Interviewer: A tyrosine on a helix, among hydrophobic and charged neighbours, marks the site on our target, a DUF1819 family protein from Flavobacteriaceae.

The target sequence is: MIAEKKYNFSFTAASLRTREFVLVAKHLFENSVEDVESALGNGKKATGRRYFKEMYKWIDTLTKGQIKALLEGSYKVQNEITFIAACKHFHFIRDFIIEVVREKYLVYDYEITDGDYISFFRRKAEYHPEMNKLTEVTQKKVKQVTFKILEQAGLINNVRSKMIQPQIIESETRKAILADNAELFKIFLLSDFDIENLKA

The starting binder, a nanobody numbered sequentially along its chain, is: QVQLVESGGGLVQAGGTLKLSCAASGSDFTIVGMAWYRQAPGKQRELVASIGPSSIIDYADSVKGRFTISKDNAENTLYLRMNSLKPEDTAVYYCKATAVYDSKEYDYWGQGTQVTVSS

Computed backbone of the complex, before any changes:
């Protein structure tokens, strides 16, 4: 999991917006949402246009099977697919989950501390020089968005105590991951052993 | 408005390779699909390859296996790598983009680039 690409820190959405993300998918693949920009922007088309542009980038990371699950799944499946898309688009968040949250979970260390985040940020900055150019305001936003997404995905109980939670993945989501890349199971905190058993 | 600028055309011997580029620019639009079309003398414009949402790709049967469409989202650039070129591939190649603005879809076309394959 080497960081070969520049990290993207452009958070227009700033959270998982699962219901809006489903509307974007329905517009693109089913043509079933009239005036999608107004729906996304709560009546404000310019705002909705910015959200549409961002969410299209997230859509573009998904496979056909993942799109199918997003369109046809329960809200929990839809939220899981939205979380996958967020991690495929925001590699900093993906790497934090895999390298910190998952590693702590697998050794029964369930509290994410400020030190955990700071240590990770400093370690990644060695391989991502763009991180050294972030303003103090942007660094604070990156941390805030990271933990908000973890909370919305159910990886932590809340953004205050940051206690890691056990993960139960819907069957539709598991199938969609297997058809893509089983390494994606790591964002749901599965061990290498569990992942190999699911591939069998 | 979306503006499309094609490049990379030219004269090539049969069996040769060319790479076409189409640079897209514009603001307030979301490009949701891009495609290459071609028009040979005396014929109608035909789809060559397209790339849509979730990077779903389609090829005309006549170019499948020889041509590769790709995109660079960071540079808003569409590519067509053309291998094993035949005289029948001689045409003006056009870039098309489909964009969403104000919840409506709009098609935009480049001016085209000439590809000539000599026998």
């Amino acid at each position: 999991m080497i960081a070969e690409k520049k990290y993207n820190f452009s958070f227009t959405a700033a959270s998982l917006r699962t219901r809006e993300f489903v509307l974007v998918a329905k517009h693109l693949f089913e043509n079933s949402v009239e005036d999608v920009e107004s729906a996304l922007g709560n009546g404000k088309k310019a705002t909705g246009r910015r959200y549409f542009k961002e969410m299209y980038k997230w859509i573009d990371t998904l496979t056909k099977g993942q799109i199918k699950a997003l369109l046809e799944g329960s809200y929990k499946v839809q939220n899981e697919i939205t979380f996958i898309a967020a991690c495929k688009h925001f590699h900093f968040i993906r790497d934090f989950i895999i390298e910190v949250v998952r590693e702590k979970y697998l050794v029964y260390d369930y509290e994410i501390t400020d030190g955990d985040y700071i240590s990770f940020f400093r370690r990644k900055a060695e391989y991502h020089p763009e991180m050294n150019k972030l303003t103090e305001v942007t660094q604070k936003k990156v941390k805030q968005v990271t933990f908000k997404i973890l909370e919305q995905a159910g990886l932590i109980n809340n953004v205050r105590s940051k206690m890691i939670q056990p993960q139960i993945i819907e069957s539709e989501t598991r199938k969609a991951i297997l058809a893509d890349n089983a390494e994606l199971f790591k964002i749901f905190l599965l061990s290498d052993f569990d992942i190999e058993n699911l591939k069998a | 408005q979306v503006q499309l600028v094609e490049s990379g055309g030219g004269l090539v011997q049969a069996g040769g390779t060319l790479k076409l580029s189409c640079a897209a620019s514009g603001s307030d639009f979301t490009i949701v699909g891009m495609a290459w079309y071609r028009q040979a003398p005396g014929k109608q414009r035909e789809l060559v390859a397209s790339i849509g949402p979730s990077s779903i790709i389609d090829y005309a049967d006549s170019v499948k296996g020889r041509f590769t469409i790709s995109k660079d989202n960071a540079e808003n650039t569409l590519y067509l790598r053309m291998n094993s070129l035949k005289p029948e591939d001689t045409a003006v190649y056009y870039c098309k983009a489909t964009a969403v603005y104000d919840s409506k879809e709009y098609d935009y076309w480049g001016q085209g680039t000439q590809v000539t394959v000599s026998s």

How do they meet?

Designer: Every structure and outcome here is computed rather than measured, by predicting the complex and assessing its interface. That tyrosine, target Y56, lies against binder T30 and V32 in CDR1 and P53 in CDR2. Target D60 bonds with CDR2 and the framework, while CDR3 reaches target E37, K45 and R49.

Interviewer: What happens with G52->R in CDR2 and D102->Y in CDR3?

Designer: Binder G52 grazes target Y56 and D60. D102 forms a salt bridge with target K45 and a backbone hydrogen bond to E37, despite their like charges. The modelled interface deteriorates. No reliable pose emerges, so contacts cannot explain why.

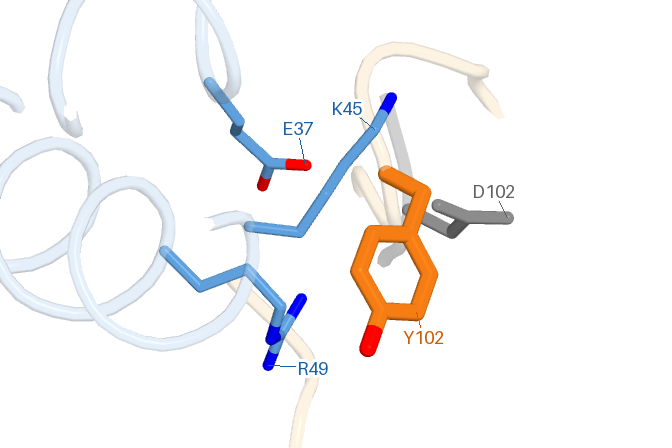
D102->Y near target E37, K45 and R49, with the old side chain gray, the new one orange and target residues blue. Throughout, dashed lines are the polar contacts of just the one model drawn; the text goes by what most predictions agree on, which may be fewer bonds.

Interviewer: And I56->L in CDR2?

Designer: Binder I56 rests against target K64. Predicted binding is essentially unchanged, so the start remains the running best. Leucine only brushes target F29, and reshaping a side chain of this size seems to offer little.

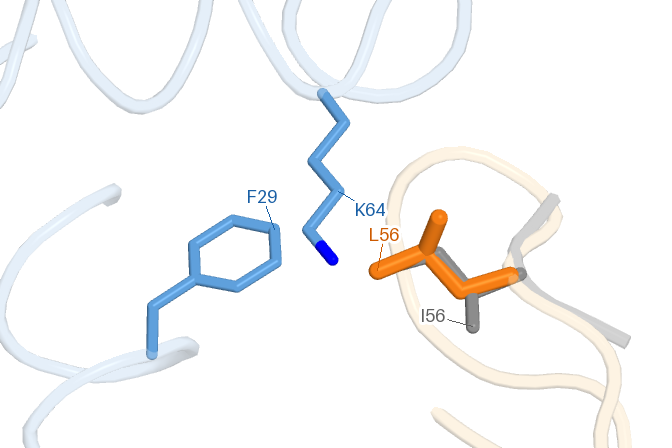
I56->L beside target F29 and K64.

Interviewer: What about D102->L alone?

Designer: It replaces the aspartate that bonds with target K45 and E37, and is predicted to impair binding. The pose is uncertain, but removing the repulsion with E37 is apparently not enough.

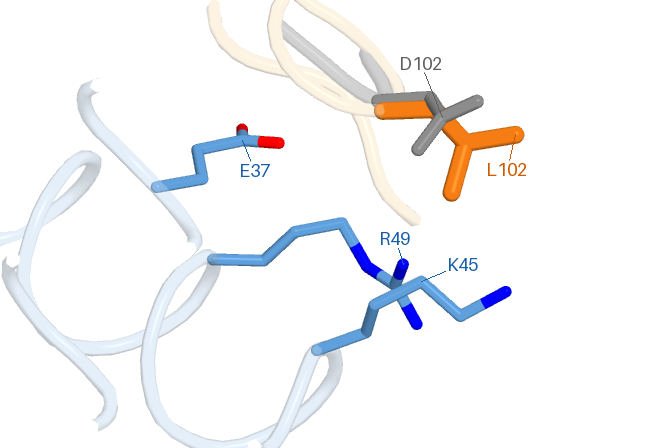
D102->L near target E37, K45 and R49.

Interviewer: Suppose G52->R, S55->T and I56->F in CDR2 join V100->H in CDR3?

Designer: Binder G52 skims target Y56 and D60, the S55 backbone bonds to D60, I56 meets K64, and V100 meets target F52. The modelled interface improves greatly, making this variant the running best. Binder F56 fits against target F29, K64 and I67, and T55 against L62 and T63. H100 keeps the F52 contact and hydrogen bonds to target H27 and E37. Binder R52 has no stable partner, and D102 now pairs with target R49. Broader hydrophobic packing and histidine's polar ring plausibly help, though no substitution is isolated.

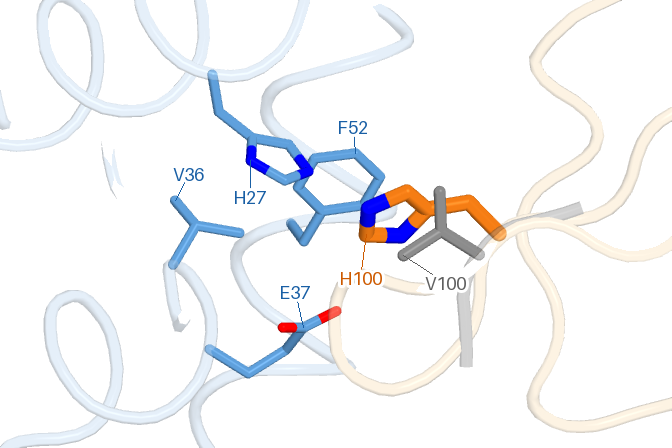
V100->H among target H27, V36, E37 and F52.

Interviewer: From there, how does T30->G in CDR1 fare with D102->S?

Designer: Binder T30 lies against target F52 and Y56, while D102 bonds with E37 and R49. The variant is predicted to bind far more weakly. It has no dependable pose, so lost aromatic packing and a more flexible loop are only possible reasons.

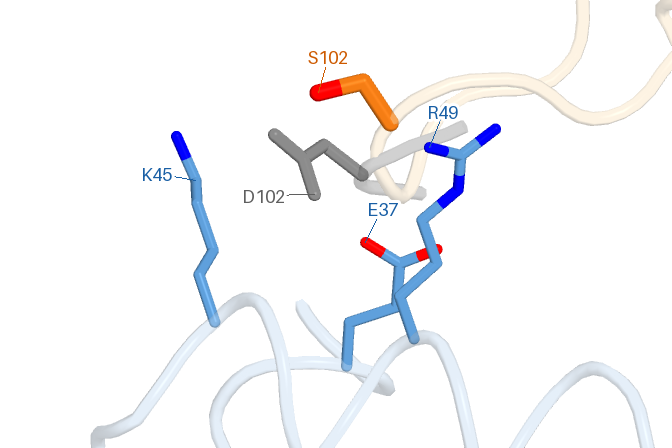
D102->S near target E37, K45 and R49.

Interviewer: What of F56->D, H100->M, Y101->D and D102->Q together?

Designer: Binder F56 covers target F29, K64 and I67, and H100 meets target H27, E37 and F52. Y101 leans on target R49, and D102 bonds with R49 and E37. The modelled interface deteriorates sharply. Binder D56 hardly reaches its patch, and M100 packs without histidine's hydrogen bonds. D101 takes over the R49 salt bridge, while Q102 keeps the backbone bond. Putting a charge beside a hydrophobic patch may be part of the cost.

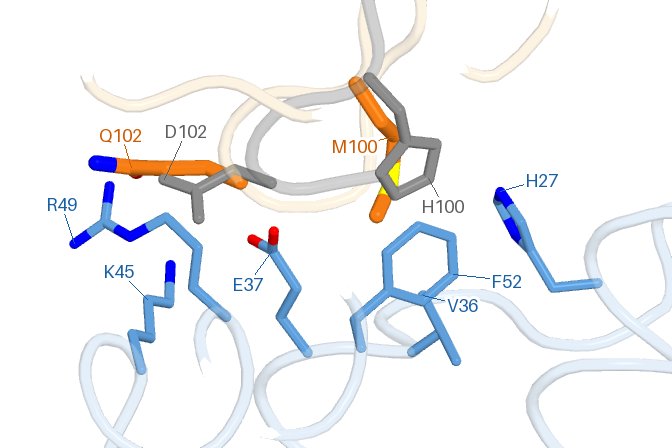
H100->M and D102->Q with target H27, E37, R49 and F52.

Interviewer: And F29->L, T30->I and I31->H in CDR1, plus S103->R in CDR3?

Designer: Binder F29 and I31 lightly touch target K53 and Y56 respectively, and T30 contacts target F52 and Y56. S103 hydrogen bonds to target E34, V36 and E37. This variant is far inferior by the score. The nanobody sits differently, with H31 against target Y110, Q165 and P166, and R103 paired with D109. Perhaps arginine cannot fit serine's niche, although the CDR1 changes could also be responsible.

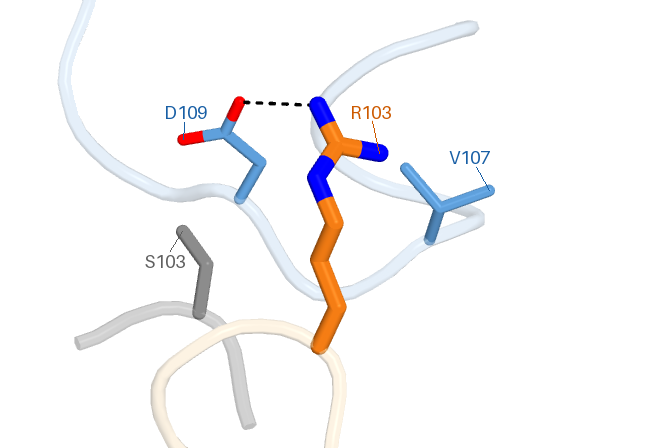
S103->R near target V107 and D109, with the old binder laid onto the new pose.

Interviewer: How about T55->L, F56->L, Y101->Q and D102->S?

Designer: Binder T55 sits on target L62 and T63, and F56 on target F29, K64 and I67. Y101 and D102 both engage target R49, with D102 also bonding to E37. Together the substitutions are predicted to impair binding severely. No trustworthy pose is available to explain it.

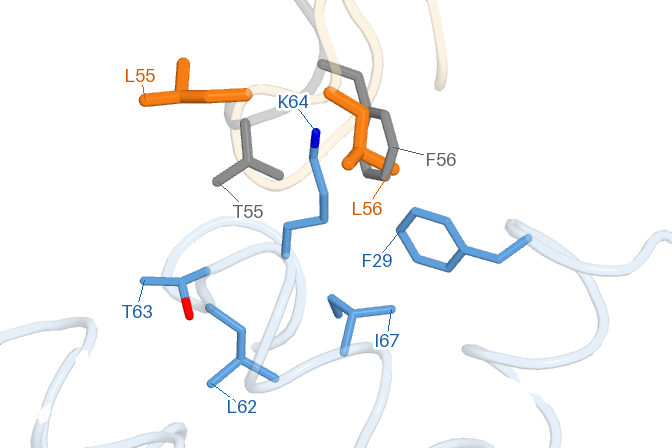
F56->L and T55->L beside target F29, L62, T63, K64 and I67.

Interviewer: What follows from V32->I, S54->R, H100->Y and D102->S?

Designer: Binder V32 contacts target F52 and Y56, and S54 in CDR2 bonds to D60 through both backbone and side chain. H100 bonds to target H27 and E37, and D102 to E37 and R49. Much weaker binding is predicted. The larger residues still pack, but the V32 backbone bond to Y56 goes, as do the S54 side-chain bond and the H100 bonds. So do the salt bridges from binder D102 to R49 and framework K71 to D60. Bulk seems a poor replacement for these polar contacts.

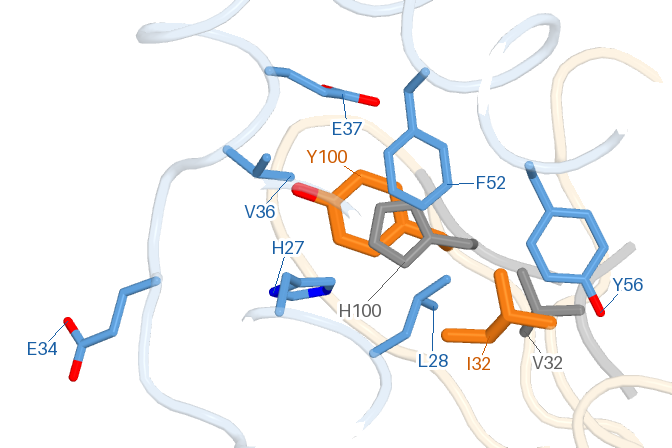
H100->Y and V32->I among target H27, L28, E37, F52 and Y56.

Interviewer: What about T30->V with D102->Y?

Designer: Binder T30 touches target F52 and Y56, and D102 pairs with R49 while sitting close to negatively charged E37. The modelled interface improves, and both substitutions enter the running best. V30 adds contact with target K53, and Y102 lies along E37, K45 and R49. Binder H100 trades its E37 hydrogen bond for bonds to R49. Valine probably suits the aromatic surface, while tyrosine can cover the carbon stems of charged side chains without repulsion. D102->Y also appears in the first variant, which fares worse than the start, so its surroundings may matter.

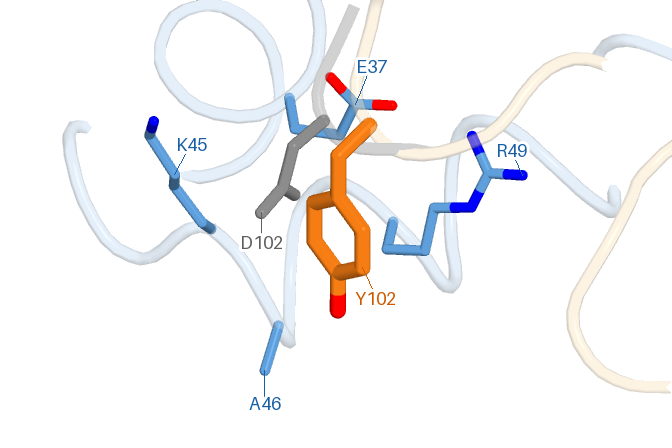
D102->Y beside target E37, K45, A46 and R49.

Interviewer: And Y101->F with S103->M?

Designer: Binder Y101 now only grazes target R49, while S103 hydrogen bonds to E37 and the V36 backbone. Predicted binding is far weaker. F101 remains peripheral. M103 packs against target H27, D35, V36 and E37 without those bonds, and Y102 loses its E37 packing. Losing serine's small, polar side chain is the likelier cause, though it is not isolated.

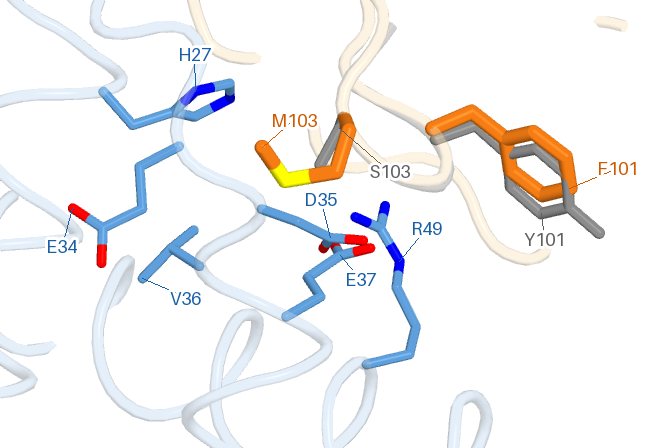
S103->M and Y101->F near target H27, D35, V36, E37 and R49.

Interviewer: How do D28->Q and F29->Y in CDR1 combine with T55->M and Y102->R?

Designer: Binder D28 skims target R49 and K53, and binder F29 skims R49. T55 bonds to the target L62 backbone, and Y102 covers E37, K45 and R49. The modelled interface deteriorates greatly. Arginine might be repelled by K45 and R49, but with no reliable pose that is conjecture.

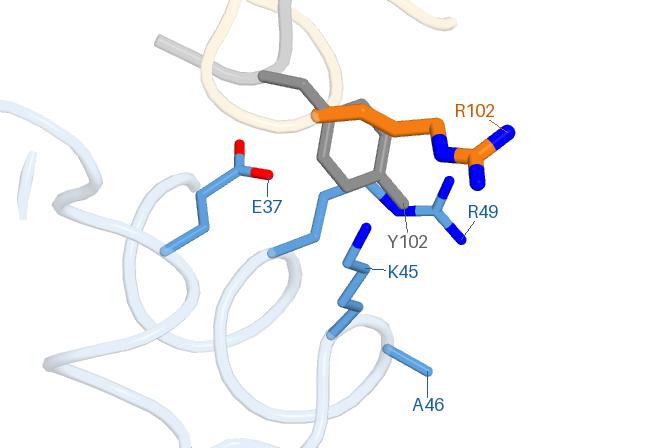
Y102->R near target E37, K45, A46 and R49.

Interviewer: What does P53->A do alone?

Designer: This CDR2 proline rests on target F29 and D60. The variant is predicted to bind more tightly and becomes the running best. Alanine meets target F29 and Y56, and other binder residues gain contacts: R52 bonds to the target L28 backbone, V32 reaches L28, and T55 reaches K64. Removing proline's ring may let the loop settle more snugly.

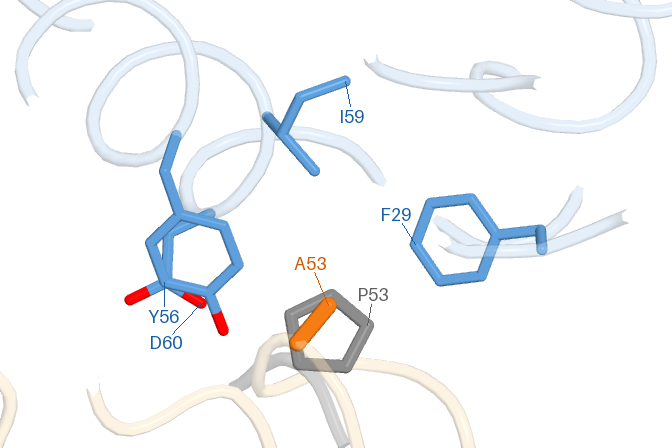
P53->A among target F29, Y56, I59 and D60.

Interviewer: And Y102->P?

Designer: Binder Y102 spans target E37, K45 and R49, with a backbone bond to E37. The substitution is predicted to impair binding. Proline retains only the R49 contact, and binder D28 loses its backbone bond to R49. Proline's short reach and lack of an amide hydrogen could both contribute.

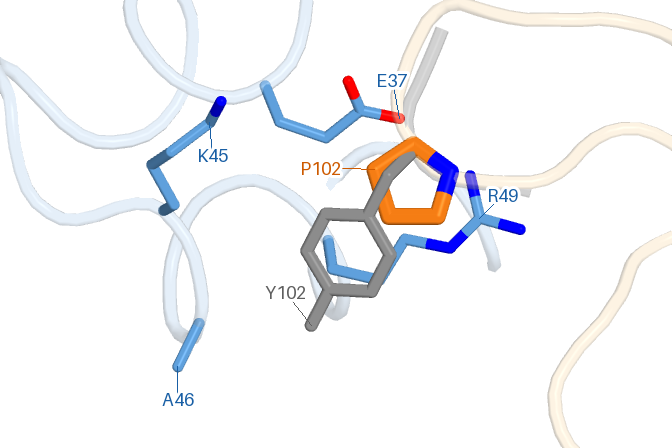
Y102->P beside target E37, K45, A46 and R49.

Interviewer: What if F56->I and Y102->D restore two starting residues?

Designer: Binder F56 contacts target F29, K64 and I67, and Y102 contacts E37, K45 and R49. The result is inferior by the score. I56 reaches only target F29, while D102 regains the R49 salt bridge along with the like charge beside E37. This suggests that the two rings together offer more than that salt bridge does.

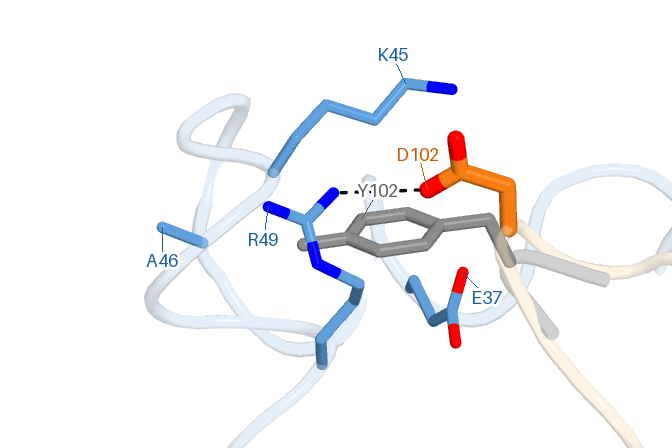
Y102->D near target E37, K45, A46 and R49.

Interviewer: How does H100->Y fare?

Designer: Binder H100 nestles against target H27 and F52 and hydrogen bonds to H27 and R49. The variant is predicted to bind much more weakly. Tyrosine packs against target H27, E37 and F52 but makes none of those bonds, and binder T55 loses its hold on L62, K64 and I67. The larger ring may shift the whole nanobody.

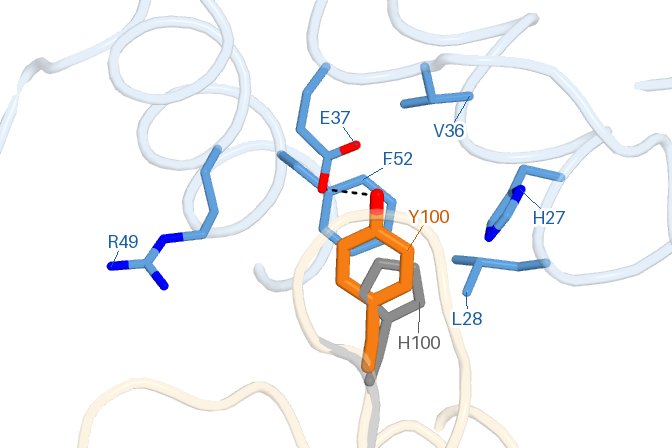
H100->Y among target H27, E37, R49 and F52.

Interviewer: Which design is best overall?

Designer: The one carrying T30->V, G52->R, P53->A, S55->T, I56->F, V100->H and D102->Y. Its interface is confidently modelled, and it is predicted to bind far more tightly than the start.

Its sequence is: QVQLVESGGGLVQAGGTLKLSCAASGSDFVIVGMAWYRQAPGKQRELVASIRASTFIDYADSVKGRFTISKDNAENTLYLRMNSLKPEDTAVYYCKATAHYYSKEYDYWGQGTQVTVSS

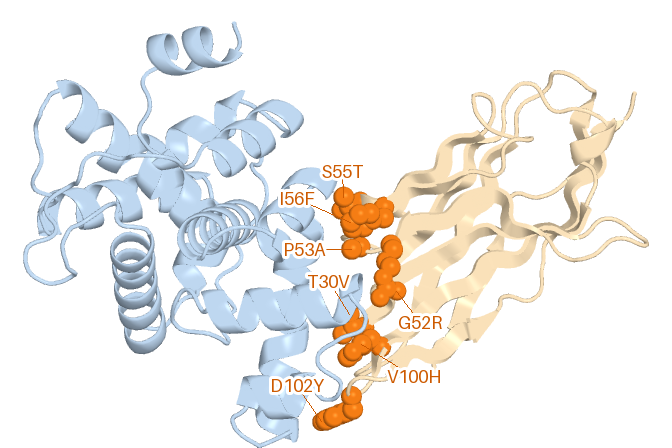
The whole final complex, with the target pale blue, the binder pale orange and side chains that differ from the start as orange spheres.

Interviewer: So what does this target want from a binder?

Designer: The predictions favor compact nonpolar residues around target Y56, namely binder V30, V32 and A53. They favor an aromatic ring at binder position 56 for target F29, K64 and I67, with binder T55 alongside, and S54 and K71 holding target D60. In CDR3 they favor histidine at 100, which both packs and hydrogen bonds, tyrosine at 102 across the charged patch, and a small hydrogen-bonding residue at 103.

Single substitutions argue against tyrosine at binder position 100, proline at 53 or 102, and leucine at 102 in the starting design. Combined ones argue, less directly, against glycine at 30, negative charge at 56, arginine at 102, and bulky side chains at 54, 55 or 103.